Target, large ribosomal subunit protein uL10 from a Gemmatimonadota bacterium: MTREEKQAFVAEMRDRLSRTEAIFLTDFTGLNVQAMTSLRREVKKVDGEFLVVKNRLLRRAMAETEMPDVSSYLTGPTGVVFTDESVVGAARVVVDFAKENDDRPVFKVGVLETNVLEPEDIVRVSRLPSREELLSEIAGALGGPTSALVAALTGKTQEMAGLIDALRETLESQGSGS

Starting antibody Fv: VH: QVQLQESGPGLVAPSQSLSITCTVSGFSLIEYGVNWVRQPPGKGLEWLGMIGILGNTYYNSALKSRLSISKDNSKSQVFLKMNSLHTDDTARYYCARRSKKVLRYWGQGTTVTVSS VL: DIVLTQSPASLSASVGETVTITCRASGNINNLLAWYQQKQGKSPQLLVYYASNLADGVPSRFSGSGSGTQYSLKINSLQPDDFGSYYCQHFRSYSTFGGGTKLEIK

Predicted complex (target, then binder):
């Protein structure tokens, strides 16, 4: 890339980073062209975007945003997942894709709003139930005994509380440094 | 179809606390954050704060000491609490869904009057 | 904290005219600016996001522009339904609104 092309890329990337609700940085080593094409398609289905970026250009673009500094995670090949609407859906797509592709891509780090998410936090986000899943479980329980309805609602509430508690603990450890 | 509806006390005395509930439908609170905005009579919009999908909260710095935003994802409800009310807190209070960082869907608002 | 200054505070115009409303930010906001319309007694409605993108269902006679600290909303060929109040908003996790512009029929 020429110097002018690099500058345009950094400006466009800064703009894209400023618009997104969250990003997930990934290592895509081991994915062939067909797998990469499939990953891009699956991410696009949830209104996300997957881009392969050079670490130096990404580092420069992120420095011009209000995102927390995650430059220490930028080692090796980097693919960025942008999510505008469904943060949970985008995380789930990548996690599910990795299960079918030799545990690739691997999360490096995520950024959600002003918070840094470690790979295990991103996996926990991917496990949060969707509105459709909650509604489907309630509908199924209405066709069964009352105890099944109570168990379904209690289980989802407890799962969400546990995931939220783990994420809150992570955020509290970051908040002391701001 | 996305809907938000605010429910509040209507009339509240000064120095007391305000509690408003935003009930949402057509989306999940783990998918989208919710903002609170108010509008005093005849005046402009004032952003109060937001609660994100993970339950983290962000507040208008001028009001931060008096505000608390929380939610119950399973009940599809977001709560605004404001302590130590003044007559200047008389306003129409809105909740709105955050989408791509902007407020695409708004409730109809609920009027709260702070008066003795 | 970013402060948004809208001008003018009020504006009178006739149907068919073109008007421009401005929003100045106290610091660079990198096009993270939205415009809302609020008609008397109604909730605000999104018009423009990211400085220049029209929201779904918004007529093309509305357009947003600007960068850095200076932003504008332009309304071509005013219609009777366009009269009301207009607000700019800077948006991240923390947010703020401009003071508003009241657009009245002349």
């Amino acid at each position: 890339m020429t110097r002018e092309e690099k500058q345009a890329f950094v400006a466009e990337m800064r703009d894209r980073l400023s618009r997104t609700e969250a990003i997930f940085l990934t290592d895509f080593t081991g994915l062939n062209v067909q797998a990469m094409t499939s990953l891009r398609r699956e991410v696009k289905k949830v209104d996300g975007e997957f881009l392969v970026v050079k670490n130096r250009l990404l580092r420069r673009a992120m420095a011009e945003t209000e995102m927390p500094d995650v430059s220490s995670y930028l080692t090796g090949p980097t693919g960025v997942v942008f999510t505008d609407e469904s943060v949970v859906g985008a995380a789930r797509v990548v996690v599910d894709f990795a299960k079918e592709n030799d545990d690739r891509p691997v999360f490096k780090v995520g950024v959600l709003e002003t918070n840094v998410l470690e790979p295990e936090d991103i996996v926990r986000v991917s496990r949060l139930p969707s509105r459709e899943e909650l509604l489907s479980e309630i509908a199924g329980a209405l066709g069964g005994p009352t105890s099944a309805l109570v168990a379904a609602l209690t289980g989802k509430t407890q799962e969400m509380a546990g995931l939220i508690d783990a994420l809150r603990e992570t955020l509290e450890s970051q908040g002391s440094g701001s | 179809q996305v809907q938000l509806q605010e429910s509040g006390p209507g009339l509240v005395a000064p120095s007391q606390s305000l509690s408003i509930t935003c009930t949402v439908s057509g989306f999940s609170l783990i998918e989208y954050g919710v903002n609170w905005v108010r509008q005093p009579p005849g005046k402009g919009l004032e952003w109060l704060g937001m609660i994100g999908i993970l339950g983290n909260t962000y507040y208008n710095s001028a009001l931060k000491s008096r505000l608390s935003i929380s939610k119950d994802n399973s009940k599809s409800q977001v709560f605004l609490k404001m302590n130590s009310l003044h007559t200047d807190d008389t306003a129409r209070y809105y909740c709105a869904r955050r989408s791509k960082k902007v407020l695409r869907y708004w409730g109809q608002g609920t009027t709260v009057t702070v008066s003795s | 904290d970013i402060v948004l200054t809208q001008s003018p505070a009020s504006l009178s115009a006739s149907v068919g005219e073109t008007v421009t409303i401005t929003c100045r930010a106290s610091g660079n906001i990198n096009n993270l600016l939205a415009w809302y319309q609020q008609k008397q007694g109604k909730s605000p409605q999104l018009l423009v996001y990211y400085a220049s993108n029209l929201a779904d269902g918004v007529p093309s006679r509305f357009s947003g522009s600007g960068s850095g600290t200076q932003y504008s909303l332009k309304i071509n060929s005013l219609q009777p339904d366009d009269f009301g109040s207009y607000y700019c908003q800077h948006f991240r996790s923390y947010s703020t609104f401009g003071g508003g512009t009241k657009l009245e029929i002349k």

The site included an acidic patch (E21, D84, E85), a hydrophobic surface (V87, L112, V125, L128), and flanking residues such as S18, R19, E66 and E113. At the start, heavy CDR3 faced the acids, heavy CDR2 lay against V87, L112 and E113, and the light chain reached S18, R19 and E66.

Antibody residues are labelled heavy or light and numbered sequentially along each chain; unlabelled residues belong to the target. All structures, and all verdicts on whether a mutation helped, hurt or spared binding, came from computation rather than measurement. Each mutant was made from and compared with the working design, the best so far.

The first mutant, heavy L54->I, changed a CDR2 leucine that rested on L112 and L167. It ranked higher and became the working design. The isoleucine touched L112 and L171. Heavy E31 and heavy Y58 gained hydrogen bonds to the backbones of R131 and T114, respectively, though the tyrosine lost its bond to E113. The benefit may have come from these surrounding adjustments.

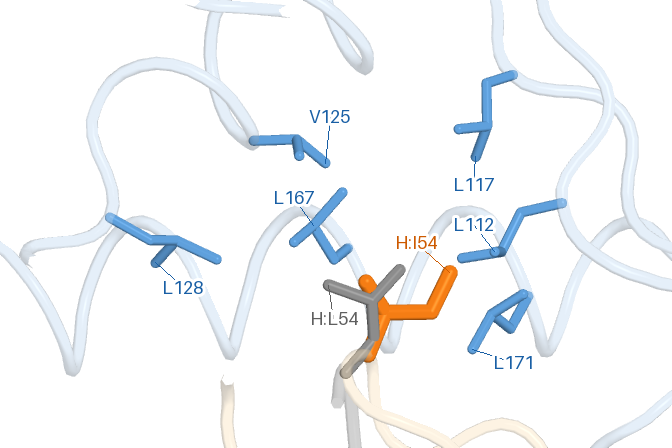
Heavy L54->I near L112, L167 and L171, with the old side chain gray, the new one orange and target residues blue. Each close-up shows one of several predicted models, with close polar atoms joined by dashes; a bond that most other predictions lack is treated as absent in the text.

Heavy R98->Q/heavy K100->R altered a CDR3 arginine salt-bridged to E21 and E113, and a lysine that lay against E85 and bonded to E21 through its backbone. The pair was predicted to weaken binding greatly and was discarded. No reliable pose emerged. Removing a positive charge from between acids was a plausible cause, though neither mutation was tested alone.

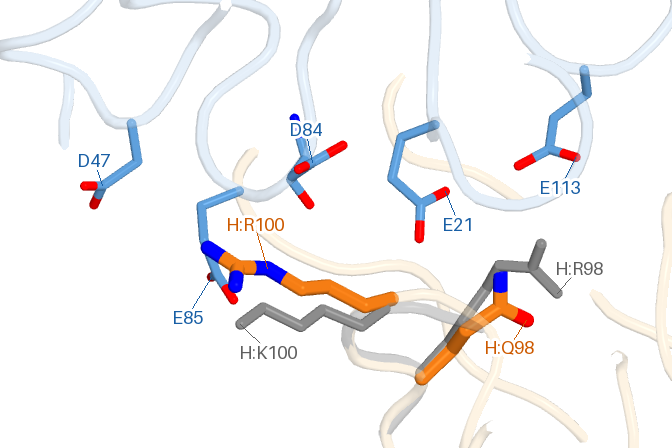
Heavy R98->Q/heavy K100->R laid onto the earlier pose, with E21, D84, E85 and E113.

In heavy S99->R, the original serine only grazed E21 and E85. This mutant ranked far lower and could not be placed with confidence. Although its charge suited the acidic patch, arginine may have been too large for this point in the loop.

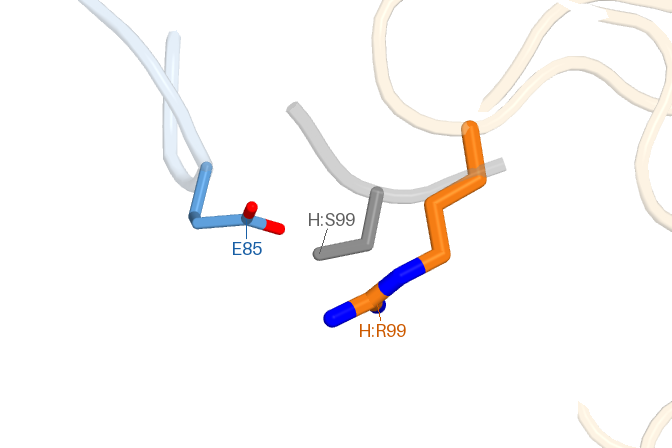
Heavy S99->R beside E85.

Heavy Y32->R/heavy S99->R combined that substitution with one at a CDR1 tyrosine in slight contact with E85. A large drop in affinity was expected, and the working design stayed. The binding geometry was again uncertain; the arginine at heavy 99 could have been enough to explain the loss.

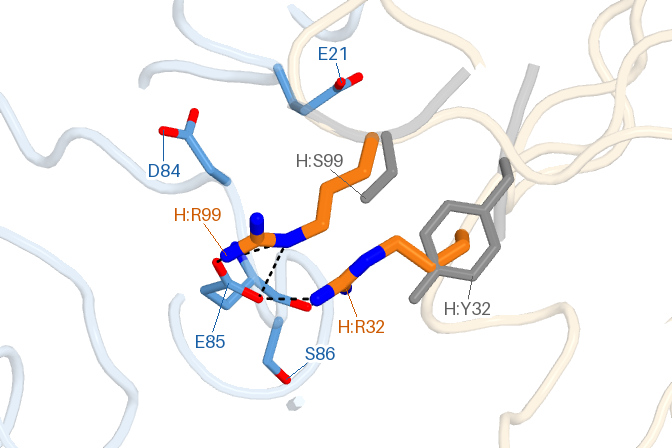
Heavy Y32->R/heavy S99->R near E21, D84 and E85.

Next came heavy I30->T/light S93->I. The isoleucine had leaned on L128 and P129, while the serine had hydrogen-bonded to E66 and E113. Together the mutations were predicted to boost binding, and both were kept. In a shifted pose, the threonine still touched L128 and bonded to the P129 backbone, while light I93 lay against E113 and T114. Heavy S28 reached R131, and heavy Y58 traded its bonds to T114 for one to E113. Either the new hydroxyl or the added nonpolar surface could have helped.

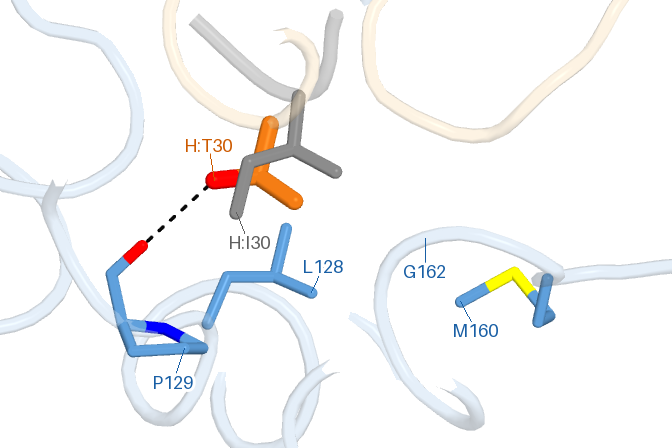
Heavy I30->T beside L128 and P129.

Heavy F27->W/heavy K101->N replaced a phenylalanine that brushed R131 and a lysine that hydrogen-bonded to the S18 and T20 backbones and, through its own backbone, to E21. Predicted binding was about the same, and the pair was not adopted. The tryptophan remained peripheral, while the asparagine bonded to the R19 backbone, perhaps making up for the lost bonds.

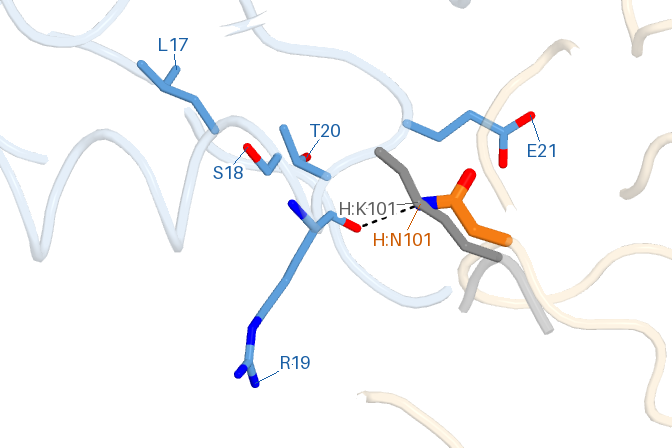
Heavy K101->N alongside S18, R19, T20 and E21.

Heavy T30->S/heavy E31->D/heavy I54->N changed the threonine on L128 and P129, a glutamate just reaching R131, and the isoleucine on L112. The mutant ranked far lower. Without a trustworthy pose, contacts could not explain why. A polar amide facing a hydrophobic surface was one suspect, but the shortened CDR1 side chains may also have mattered.

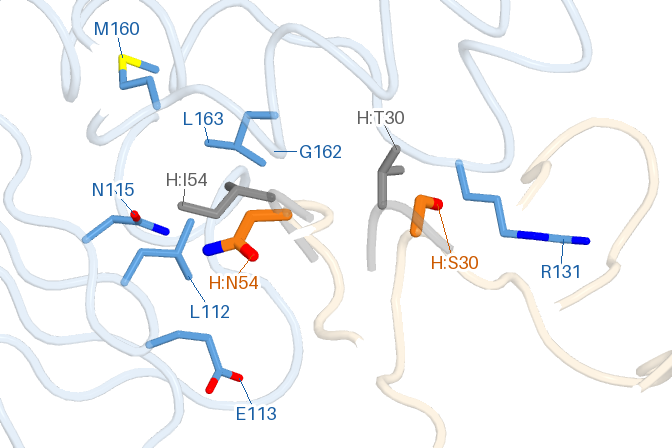
Heavy T30->S/heavy I54->N with L112, E113 and R131.

In heavy I54->L/heavy K100->R/light Y94->L, the isoleucine had touched L112, the lysine had only skimmed E21, D84 and E85, and the tyrosine had made no consistent contact. The combination was expected to enhance affinity and became the working design. The pose moved, with heavy L54 covering L112 and V125 and heavy M50 meeting E113, while heavy T30 left L128. Heavy R100 formed salt bridges with D84 and E85. Its broad guanidinium group plausibly suited the adjacent acids, although its contribution was not isolated.

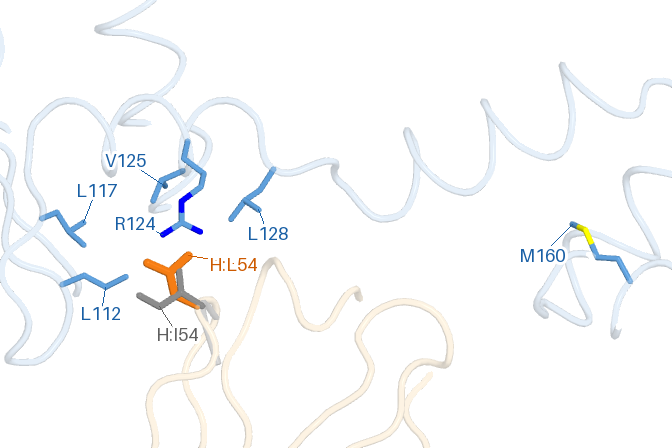
Heavy I54->L among L112, L117, V125 and L128.

Heavy L54->I/light R92->L changed the leucine on L112 and V125 and a light CDR3 arginine that lay against E66 in a salt bridge. It was predicted to diminish binding and was set aside. In the adjusted pose, the isoleucine touched L112 without V125, and light L92 still met E66 but could not pair with its charge. New hydrogen bonds elsewhere apparently did not compensate.

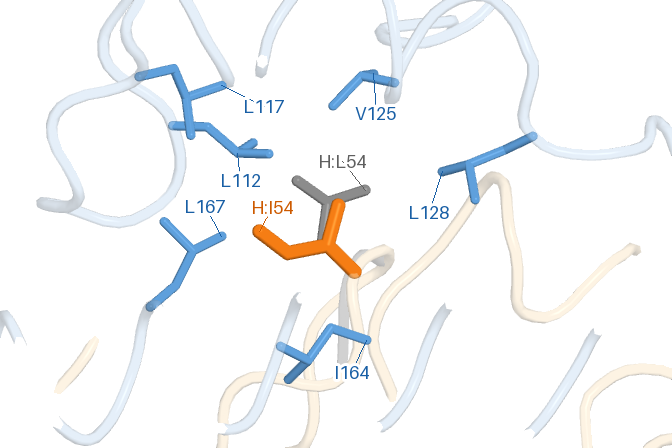
Heavy L54->I near L112 and V125, with the old binder laid onto the new pose.

Heavy L54->I was then tried alone, again replacing the leucine on L112 and V125. The ranking hardly moved, so leucine stayed. Contact with V125 disappeared, as did that between heavy M50 and E113, but heavy T30 regained L128. The two isomers seemed interchangeable in this background, which pointed to light R92->L as the source of the preceding loss.

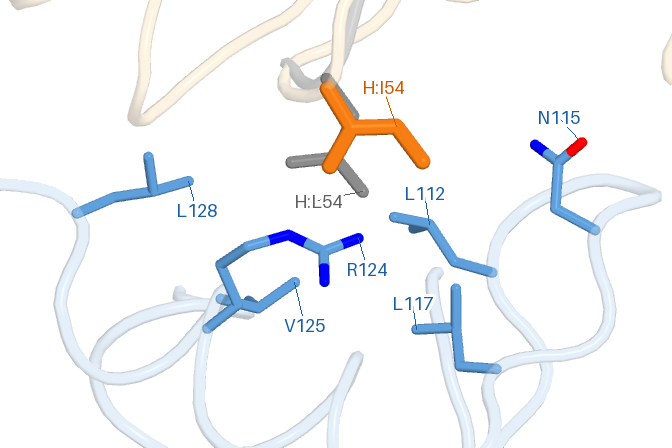
Heavy L54->I with L112, V125 and L128.

Heavy S99->R/light R92->L replaced a serine now hydrogen-bonded to E85 and the arginine paired with E66. Predicted binding weakened sharply. Heavy R99 did form a salt bridge with E85, but the pose shifted, heavy Y32 lost its bond to E85, and heavy R100 lost its bridge to D84. Light L92 scarcely reached S18 and E66. The new ion pair seemed to come at the expense of established ones.

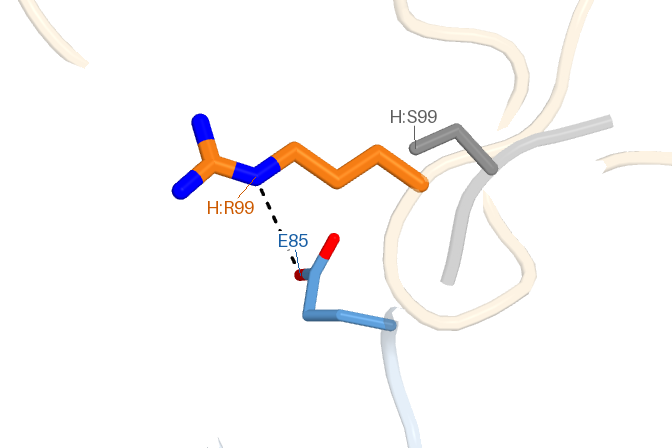
Heavy S99->R and the target's E85.

Heavy G33->S/heavy L54->I involved a glycine with no stable target contact and the leucine on L112 and V125. It ranked lower and was dropped. The serine made no stable contact either, and the isoleucine again gave up V125. Since heavy L54->I alone had been neutral here, the serine was the likelier cause. Contacts did not explain this, though glycine may have allowed a loop shape that serine disfavored.

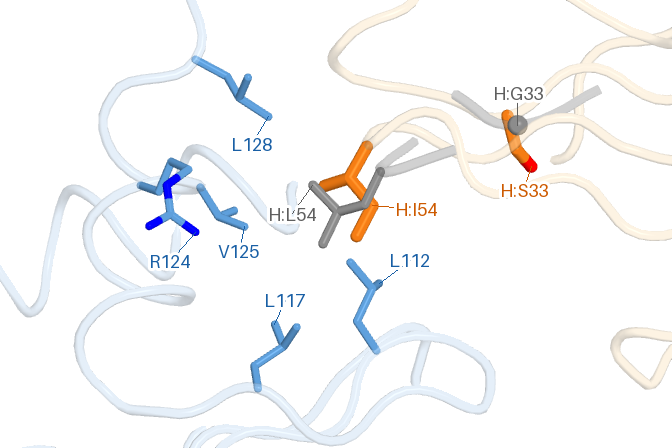
Heavy G33->S/heavy L54->I with L112, L117 and V125.

With heavy Y32->R/heavy R98->Q, the outgoing residues were a tyrosine that pressed against and hydrogen-bonded to E85 and an arginine bridged to E21. This mutant was expected to reduce affinity severely, and no dependable pose was found. Both mutants containing heavy R98->Q had thus fared very poorly, suggesting that the E21 bridge mattered, although each carried another mutation.

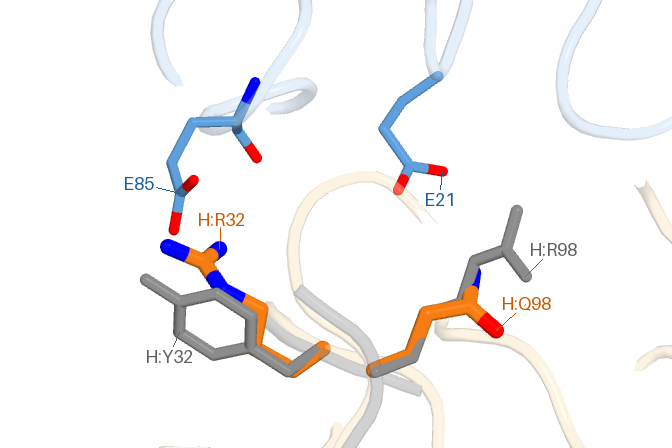
Heavy Y32->R/heavy R98->Q laid onto the earlier pose, beside E21 and E85.

Heavy L54->I/light N31->G/light R92->L changed the leucine on L112 and V125, an asparagine without steady contacts, and the arginine paired with E66. It ranked lower than the working design. The glycine made no steady contact, and the V125 contact and E66 salt bridge were gone. As before, the missing charge was the likeliest explanation.

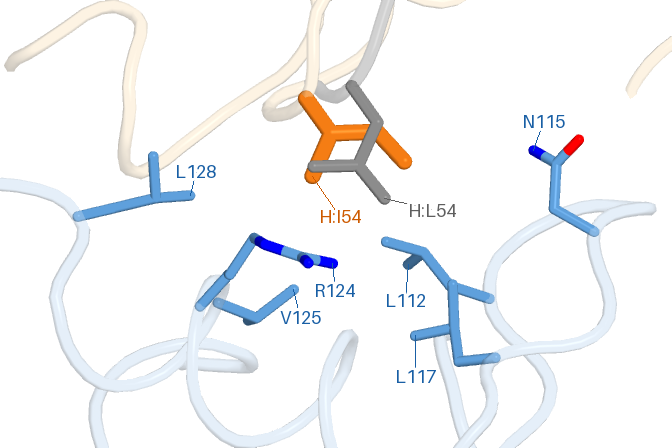
Heavy L54->I near L112, N115 and V125.

Heavy S99->R returned on its own, this time replacing a serine hydrogen-bonded to E85. It was predicted to diminish binding greatly. The arginine paired with E85, but the pose changed and heavy R100 lost its bridge to D84. With light R92 intact, this mutation alone sufficed for a large loss, probably because its bulk disturbed the seating of heavy CDR3.

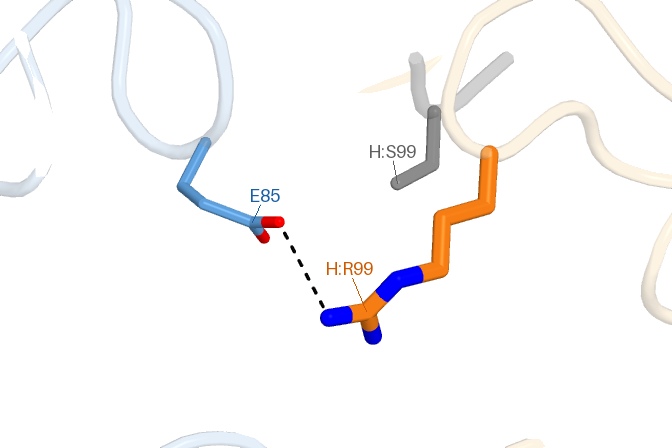
Heavy S99->R next to E85.

Heavy Y32->R/light R92->G replaced the tyrosine bonded to E85 and the arginine bridged to E66. The mutant was predicted to weaken binding and was not kept. In a shifted pose, heavy R32 formed a salt bridge with E85 and bonded to its backbone, while heavy S99 lost its bond to that residue. The glycine hardly reached E66. Losing that bridge fitted the other light 92 mutants, so the separate effect of heavy Y32->R remained unclear.

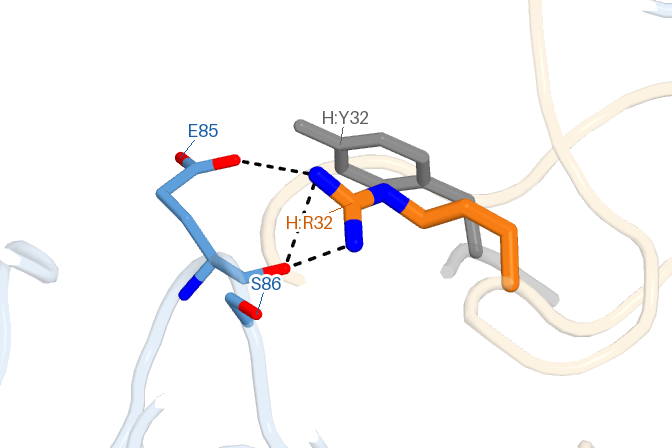
Heavy Y32->R beside E85 and S86.

The best design overall was the eighth mutant: VH: QVQLQESGPGLVAPSQSLSITCTVSGFSLTEYGVNWVRQPPGKGLEWLGMIGILGNTYYNSALKSRLSISKDNSKSQVFLKMNSLHTDDTARYYCARRSRKVLRYWGQGTTVTVSS VL: DIVLTQSPASLSASVGETVTITCRASGNINNLLAWYQQKQGKSPQLLVYYASNLADGVPSRFSGSGSGTQYSLKINSLQPDDFGSYYCQHFRILSTFGGGTKLEIK

It ranked far higher than the start, and its interface was predicted with confidence. Its net mutations were heavy I30->T/heavy K100->R/light S93->I/light Y94->L, with heavy 54 back at leucine.

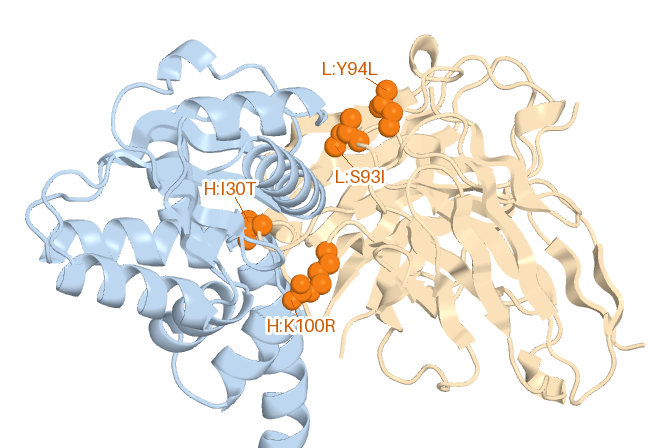
The final complex, with the target pale blue, the binder pale orange and side chains that differ from the start as orange spheres.

The predictions favored positive charges in specific places: heavy R98 at E21, heavy R100 at D84 and E85, and light R92 at E66. Around them, heavy Y32 and the small heavy S99 hydrogen-bonded to E85, and heavy K101 engaged the backbone at S18 and T20, a stretch that asparagine also appeared able to serve. The hydrophobic surface suited aliphatic side chains, with heavy I53 on V87 and L112 and either leucine or isoleucine at heavy 54. Heavy Y58 bonded to E113 and N115. Threonine at heavy 30, by the P129 backbone, and isoleucine at light 93, against E113 and T114, were favored as a pair.

The clearest thing to avoid was arginine at heavy 99, which ranked far lower even when it made a salt bridge. On evidence from combined mutations, the predictions also disfavored removing the charge at light 92 or heavy 98, replacing heavy G33 with serine and, less certainly, putting a polar residue at heavy 54.